An antibody Fv against the bacterial protein YajC

The starting design was an antibody Fv set against YajC, an accessory subunit of the bacterial Sec translocon. It sat over a turn between two target strands, with its CDR-H3 loop running along one of them.

Target sequence: MFKGKRHKEHQAMLSKLAAGDEVVTAGGLLGKVTEVNDSFVTVEIADGVRIKVQRQQISQLVPKGTYKSA

Starting design: VH: QVQLLESGGKLVKPGGSLRLSCAASGFTFSDYTMIWIRQAPGKGLEWISYIRSDGIPGIYADSLMGRFTISRDNAKNSLYLQMNSLRTEDTAVYYCARRLKVTLGFIDAEAGLDHWGQGTLVTVSS VL: DIVMTQSPLSLPVTPGEPASISCRSSQSVLFPFGLQLLEWYLQKPGQSPQLLIYLASYRLSGVPDRFSGSGSGTDFTLKISRVEAEDAGVYYCMQGLGFPRTFGGGTKVEIK

Folding the sequences together gives this model.
């Protein structure tokens, strides 16, 4: 079970999320963070479409520029 | 009361330049994506480009790229369209419009152009 | 570009009767979460276009309930349950998925 170390790394990433970060959600959606609050992250997944995602459902950060090139 | 008022349309010669303005009032202009659309006489509607609330423009069609530039000044509640190297096929009524913002549960979507100006006529002719 | 094809091009209608306008896209305008990125506009004679329907089926506030939108993927329909004289004009569909955004060619509704 890899939950302990990966969990701490994941929580550290989540605590640093900020507007402008580019992310992949647990459901596999690529997007750009536009707003972060205590429980939710707002992610632009297309021009003019934003979704509210629970912080825990952000699976990874990706390099800046990935959202536009994808 | 939301109002959009285009200005600057006039007769210009091919190869010329023209700057259109759109004055906005009755809403927080800096919160909205704004769009230019045109309509050639007797023809349908054509999307030109949009500009986000933060001033980042959308992708232009290839035929307009490098000739047309959308911009905004949020302090003046104004939207602009700079048109260079004008051609006769650019003859049209030019409209500015505001993008509707809607909330559907966990989704915030920008969908539809819920307010349009009256349009300003640009005629490109020798 | 996504091509939007409307039919019919012209639609004469007797007041009080229903009208139906078709819009077909060259590729799906379905976005995740079931969002159909399709809009309907009316341009009355001498006026700017006005939004009627967004996201295929949502009526803009203030638009009469005789207007309804339906469809999915590539096939969309605007219906007017009982046409009134003020409904005359050119109806356009527009897709909001592809770049550039594109309008249909229009359907002219005329009151007989």
């Amino acid at each position: 079970m890899f939950k302990g170390k990966r969990h701490k790394e994941h929580q550290a990433m989540l605590s640093k999320l900020a507007a402008g970060d580019e992310v992949v959600t647990a459901g596999g959606l690529l997007g750009k963070v536009t707003e972060v609050n205590d429980s939710f992250v707002t992610v632009e997944i297309a021009d003019g479409v934003r979704i509210k995602v629970q912080r825990q459902q952000i699976s990874q950060l990706v390099p800046k520029g990935t959202y536009k090139s994808a | 009361q939301v109002q959009l008022l285009e200005s600057g349309g006039k007769l210009v010669k091919p190869g010329g330049s023209l700057r259109l303005s759109c004055a906005a009032s009755g809403f927080t202009f800096s919160d909205y994506t704004m769009i230019w659309i045109r309509q050639a006489p007797g023809k349908g509607l054509e999307w030109i480009s949009y500009i986000r609330s933060d001033g980042i423009p959308g992708i232009y069609a290839d035929s307009l790229m490098g000739r047309f530039t959308i911009s905004r000044d949020n302090a003046k509640n104004s939207l602009y369209l700079q048109m260079n190297s004008l051609r006769t096929e650019d003859t049209a009524v030019y409209y500015c419009a505001r993008r509707l913002k809607v909330t559907l549960g966990f989704i915030d979507a920008e969908a539809g152009l819920d307010h349009w100006g009256q349009g300003t006529l640009v005629t490109v002719s020798s | 570009d996504i091509v939007m094809t409307q039919s019919p091009l012209s639609l004469p209608v007797t007041p009080g009767e229903p009208a139906s306008i078709s819009c077909r896209s060259s590729q799906s305008v379905l976005f995740p979460f079931g969002l159909q990125l399709l809009e309907w506009y009316l341009q009355k004679p001498g006026q700017s276009p006005q939004l009627l329907i967004y996201l295929a089926s949502y009526r803009l506030s203030g638009v009469p309930d005789r207007f309804s939108g339906s469809g999915s993927g590539t096939d969309f329909t605007l219906k007017i349950s009982r046409v009134e004289a003020e409904d005359a004009g050119v109806y356009y569909c527009m897709q909001g998925l592809g770049f550039p955004r594109t309008f249909g060619g229009g359907t002219k509704v005329e009151i007989k």

Numbering runs sequentially along each chain, with no antibody scheme applied. Binder residues carry a VH or VL label, and unlabelled residues belong to the target. Every structure and effect described here came from computational prediction, and none was measured.

In CDR-H3, VH Phe106, VH Asp108 and VH Glu110 made backbone hydrogen bonds with Lys52, Arg50 and Gly48, respectively. VH Phe106 also lay against Ile51, while VH Asp108 formed a salt bridge with Lys52 and VH Glu110 with Arg50. From CDR-H2, VH Tyr50 hydrogen-bonded to Asp47 in the turn, and VH Arg52 paired with Glu44 and Asp47. In CDR-L1, VL Phe31 and VL Phe33 covered a hydrophobic patch made of Leu29, Ile45, Ala46, Val49 and Ile51. Each candidate was built on the best design so far, called the template, and compared with it.

The first candidate, VH R99N + VL F99K, likely won on predicted binding against the starting design. VH Arg99 in CDR-H3 and VL Phe99 in CDR-L3 had only grazed Asp47, and neither new side chain made a steady contact with the target. Elsewhere, VH Arg52 came close to the like charges of Lys32 and Arg50, which would ordinarily be unfavorable. The contacts did not explain the gain, but this candidate became the template.

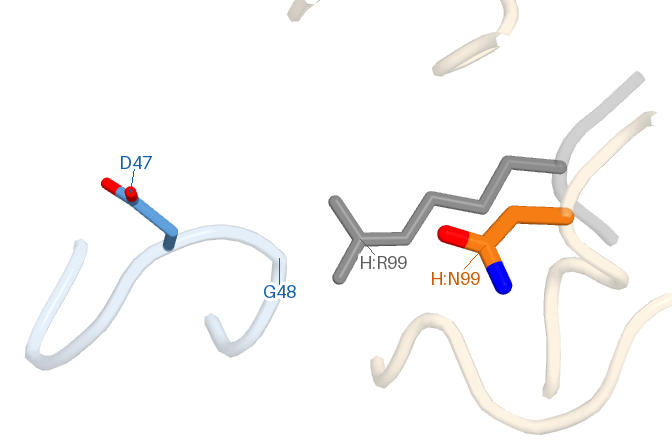
VH R99N is shown near target Asp47 and Gly48, with the old side chain in gray, the new one in orange and the target's residues in blue. Only one of the repeated predictions is pictured each time, with dashes for its possible hydrogen bonds; the discussion ignores those that don't recur across predictions.

Taken as a pair, VL F31L + VL K99F appeared to favor binding in the model. The smaller leucine at VL 31 kept Ala46 and Val49 but gave up Ile45, which VL Pro32 picked up, and VL Leu37 settled against Val49. The restored VL Phe99 now rested against Asp47, where the lysine had made no lasting contact. VL Arg101 also gained a salt bridge to Asp47, and VH Arg52 was no longer close to Lys32. The gain may have come from a better overall fit of VL around the turn. Both replacements were carried forward.

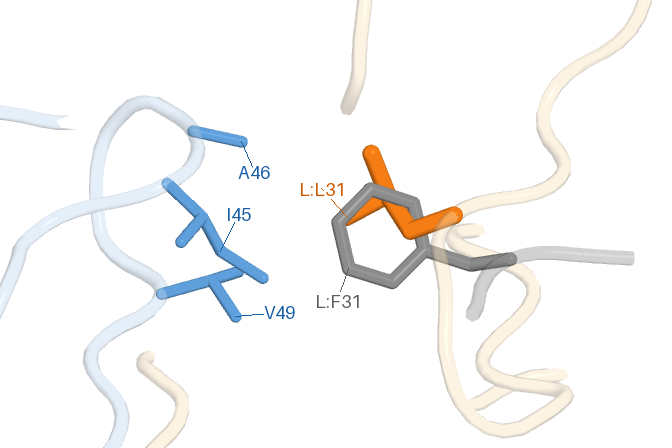
VL F31L is shown with target Ile45, Ala46 and Val49.

In the VH I107W + VH D108M variant, predicted recognition of the target was far poorer. VH Ile107 had lightly brushed Val49, Arg50 and Ile51, and VH Asp108 had bonded to the Arg50 backbone. The variant could not be placed reliably on the target, so its contacts were unknown. Larger side chains may have disturbed the pairing of CDR-H3 with the strand.

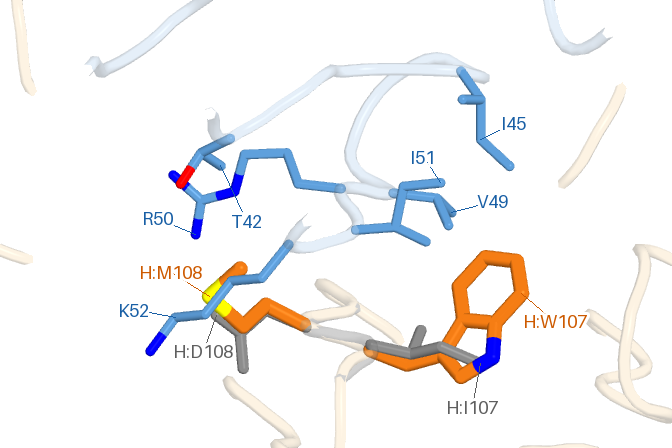
VH I107W + VH D108M is shown with target residues including Val49, Arg50, Ile51 and Lys52.

VH F106D + VH I107T was predicted to weaken binding greatly, and it too gave no dependable binding mode. The phenylalanine had covered Ile51 and bonded to the Lys52 backbone, with the isoleucine in light contact beside it. A charged and a polar side chain would be poor partners for Ile51 and Val49, although their separate effects could not be told apart.

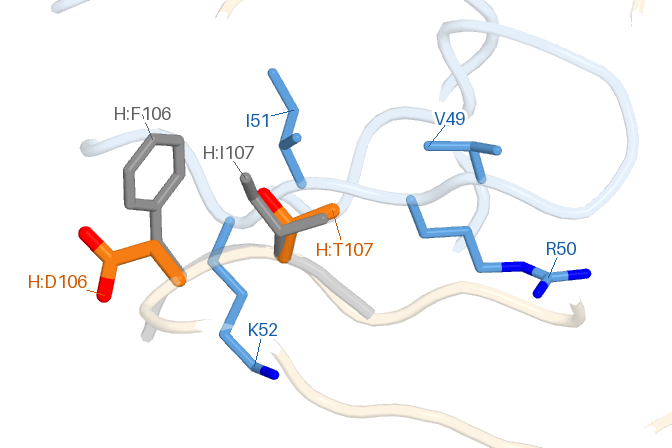
VH F106D + VH I107T is shown with target Val49, Arg50, Ile51 and Lys52.

Against the target, the VL F99R + VL R101S variant performed on par with the template in the prediction. Serine at VL 101 lost the salt bridge to Asp47, while arginine at VL 99 formed one in place of the phenylalanine's packing. This suggested that CDR-L3 could supply a positive partner for Asp47 from either position. The template was kept.

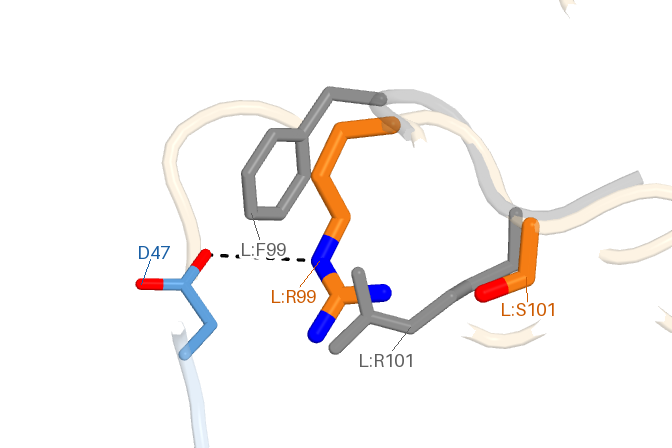
VL F99R + VL R101S is shown with target Asp47.

Against the template, VL L37F + VL F99W likely lost on predicted binding. Phenylalanine at VL 37, in CDR-L1, touched Val49 as the leucine had. The tryptophan kept the packing against Asp47 and added a hydrogen bond to it, but the salt bridge from VL Arg101 disappeared. A neutral hydrogen bond may have been a poor exchange for a charge pair.

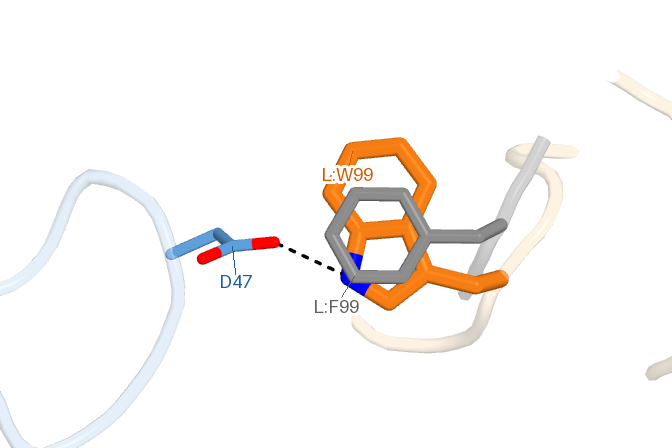
VL F99W is shown with target Asp47.

Together, VH F106L + VL R101A appeared to disfavor binding strongly in the model. The leucine preserved the backbone bond to Lys52, but its side chain lay against Lys52 instead of Ile51. The alanine lost the salt bridge to Asp47, and this time no new arginine made up for it. Either loss could have mattered, and preserving the backbone bond was not enough.

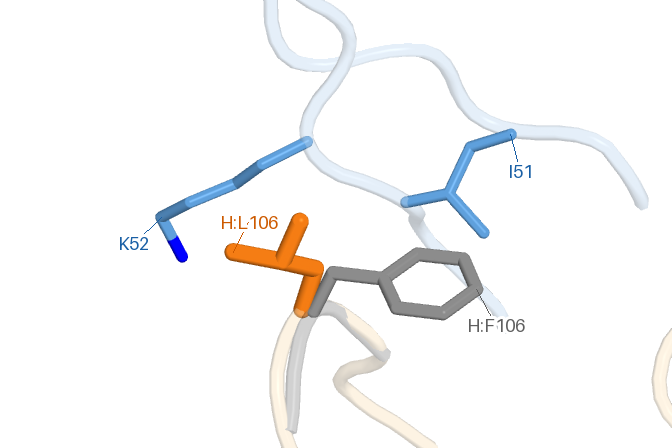
VH F106L is shown with target Ile51 and Lys52.

In the VL L31K + VL F99Q variant, computed recognition was much poorer, and the position of the Fv became uncertain. VL Leu31 had covered Ala46 and Val49, and VL Phe99 had lain against Asp47. Burying a lysine against a nonpolar patch is costly, which made it the more plausible cause, especially since an earlier template had accommodated a polar residue at VL 99.

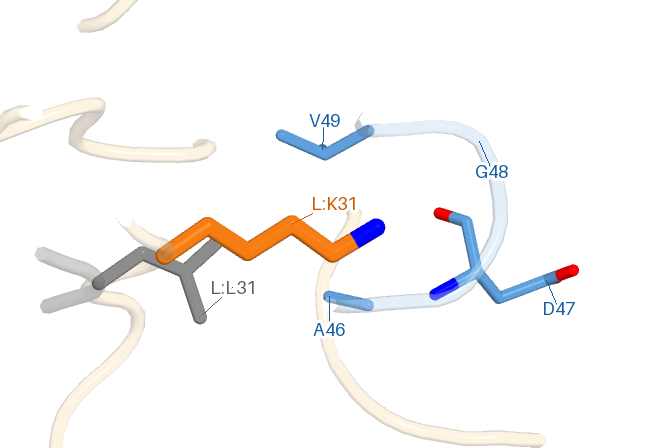
VL L31K, with the variant laid onto the earlier design's pose, is shown with target Ala46, Asp47, Gly48 and Val49.

VH P57K + VL A56G improved predicted binding. These positions, in CDR-H2 and CDR-L2, made no steady target contact before or after. Elsewhere, VL Pro32 lost its packing against Ile45, and VL Leu37 eased away from Val49. Removing a proline and adding a glycine can both loosen a loop, so the effect may have been indirect, but the contacts gave no explanation. This candidate became the template.

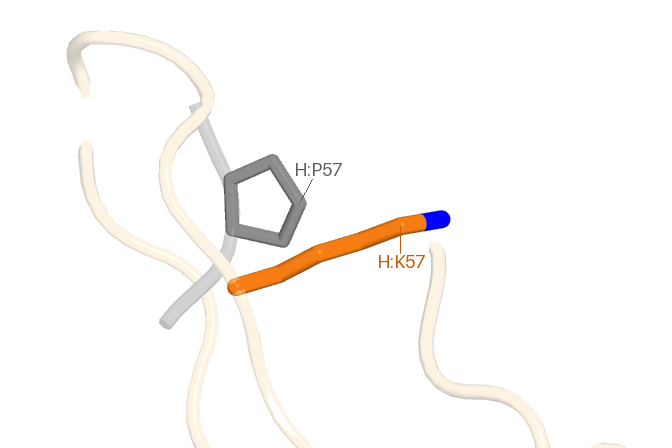
VH P57K is shown, with no target residue close enough to be drawn.

The VH A109L + VL L97I variant was computed to perform worse than the template. VH Ala109 had only skimmed Gly48 and Val49, whereas the leucine pressed against Val49. VL Pro32 regained Ile45, but VH Glu110 lost its packing against Gly48. Position 97, in CDR-L3 of VL, stayed out of steady contact. Extra bulk at VH 109 may have shifted CDR-H3 against the turn.

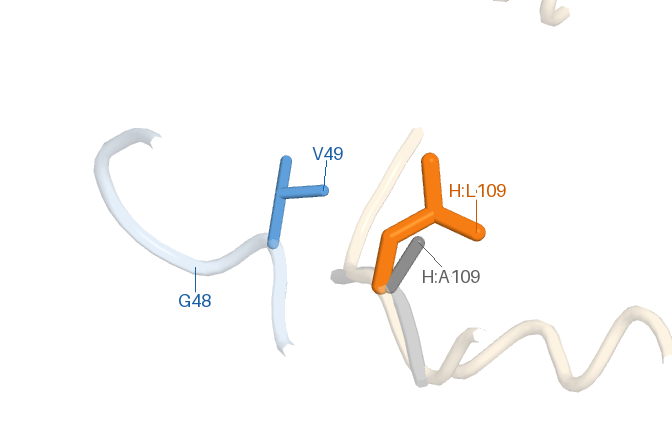
VH A109L is shown with target Gly48 and Val49.

Compared with the template, VL L37V + VL F99Y likely lost on predicted binding. The shorter valine gave up a faint contact with Val49, though VL Pro32 again reached Ile45. The tyrosine lay against Asp47 and hydrogen-bonded to it, while VH Tyr50 lost its packing there and VL Arg101 lost its salt bridge. As with tryptophan, a large hydrogen-bonding ring at VL 99 seemed to displace the existing partners of Asp47.

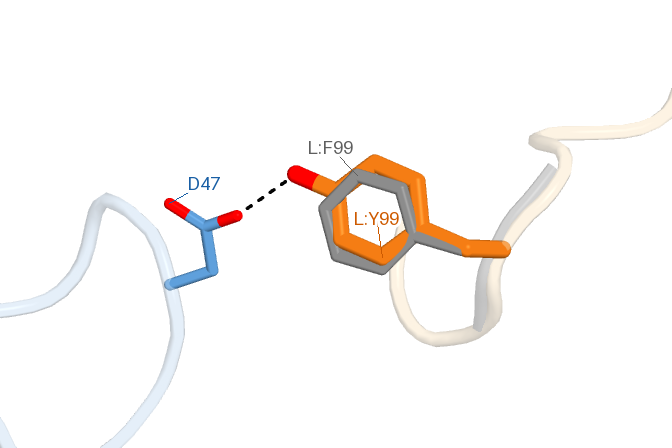
VL F99Y is shown with target Asp47.

Taken together, VH E110Q + VL F99L appeared neutral for predicted binding. The glutamine kept the backbone bond to Gly48 but lost the packing against it and the salt bridge to Arg50. The leucine rested against Asp47 as the phenylalanine had. Unless the replacements offset each other, neither the charge at VH 110 nor the ring at VL 99 was essential. The template stayed unchanged.

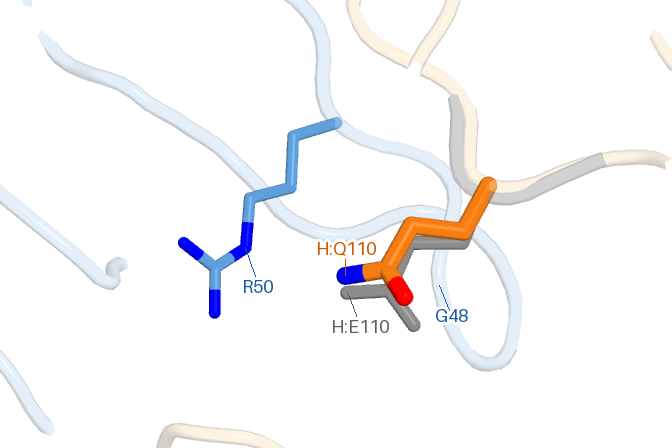
VH E110Q is shown with target Gly48 and Arg50.

In the VH D108Y + VL R101I variant, modelled recognition was far poorer. The tyrosine kept the backbone bond to Arg50 and added packing against Arg50 and Lys52, while VL Leu37 returned to Val49 and VH Arg52 was no longer near Arg50. However, the isoleucine lost the salt bridge to Asp47, VH Glu110 lost its bridge to Arg50, and VH Tyr50 lost its packing against Asp47. The added packing apparently could not offset reduced charge complementarity.

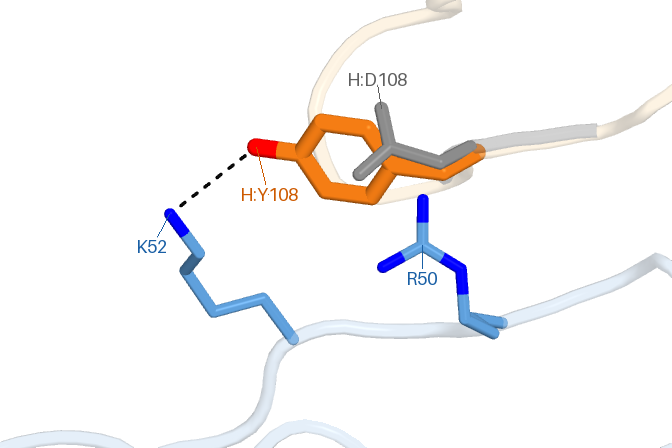
VH D108Y is shown with target Arg50 and Lys52.

VH I107L + VH A109T sharply weakened predicted binding. Both original residues had touched the target only lightly, whereas the leucine now lay against Ile51 and the threonine against Val49. The contacts alone did not account for the loss. One possibility was that these side chains crowded the pairing of CDR-H3 with the strand.

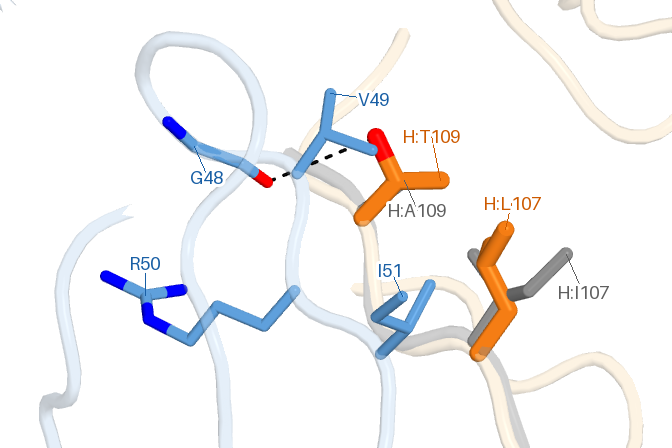
VH I107L + VH A109T is shown with target Gly48, Val49, Arg50 and Ile51.

The VH R52W + VL L31Y variant performed far worse than the template in the prediction, with no trustworthy placement on the target. VH Arg52 had bridged Glu44 and Asp47, which tryptophan cannot do, and tyrosine brought a hydroxyl to where VL Leu31 had covered Ala46 and Val49. Since phenylalanine had fitted at VL 31, the lost charge was perhaps the larger problem.

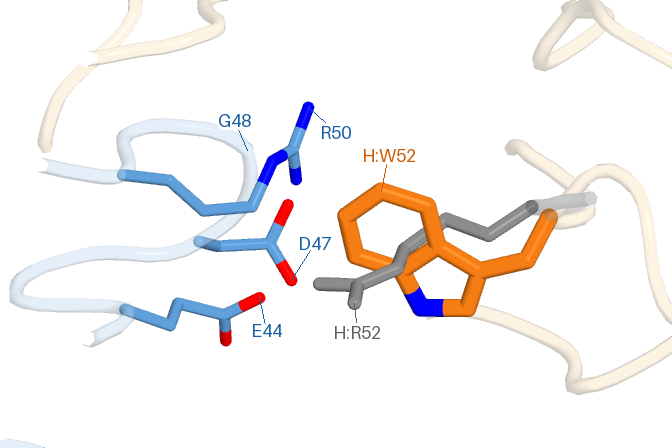
VH R52W, with the variant laid onto the earlier design's pose, is shown with target Glu44, Asp47, Gly48 and Arg50.

The best design overall carried VH P57K + VH R99N + VL F31L + VL A56G, with VL 99 back at its original phenylalanine. It was predicted to bind far better than the starting design, although its modelled interface was only moderately confident.

Final design: VH: QVQLLESGGKLVKPGGSLRLSCAASGFTFSDYTMIWIRQAPGKGLEWISYIRSDGIKGIYADSLMGRFTISRDNAKNSLYLQMNSLRTEDTAVYYCARNLKVTLGFIDAEAGLDHWGQGTLVTVSS VL: DIVMTQSPLSLPVTPGEPASISCRSSQSVLLPFGLQLLEWYLQKPGQSPQLLIYLGSYRLSGVPDRFSGSGSGTDFTLKISRVEAEDAGVYYCMQGLGFPRTFGGGTKVEIK

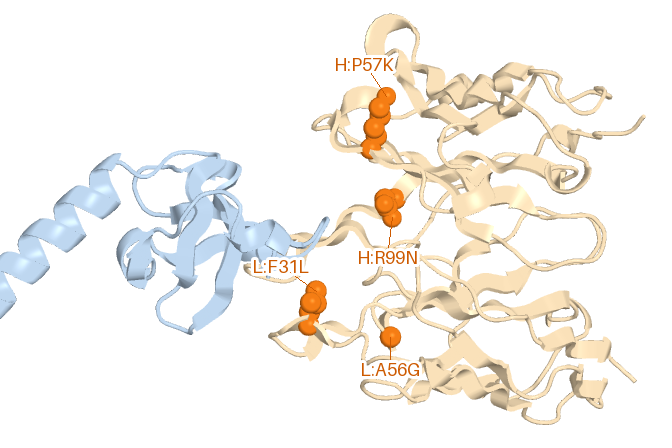
The whole final complex is shown with the target in pale blue, the binder in pale orange and the side chains that differ from the start as orange spheres.

Because replacements always came in pairs, the preferences at single positions remained inferences. At the target's acidic residues, the predictions favored VH Arg52 bridging Glu44 and Asp47, with VH Tyr50 and a CDR-L3 arginine also meeting Asp47. Along Gly48 to Lys52, they favored backbone pairing through VH 106, 108 and 110, with phenylalanine at VH 106 over Ile51, isoleucine at VH 107, aspartate at VH 108 and a small alanine at VH 109. Glutamate or glutamine served at VH 110. On the hydrophobic patch, they favored nonpolar side chains, with VL Leu31 over Ala46 and Val49, VL Pro32 against Leu29, and VL Phe33 over Leu29 and Ile51. They argued against charge on that patch, added bulk along the paired stretch of CDR-H3, tyrosine or tryptophan at VL 99, and removing a positive partner of Asp47 without supplying another.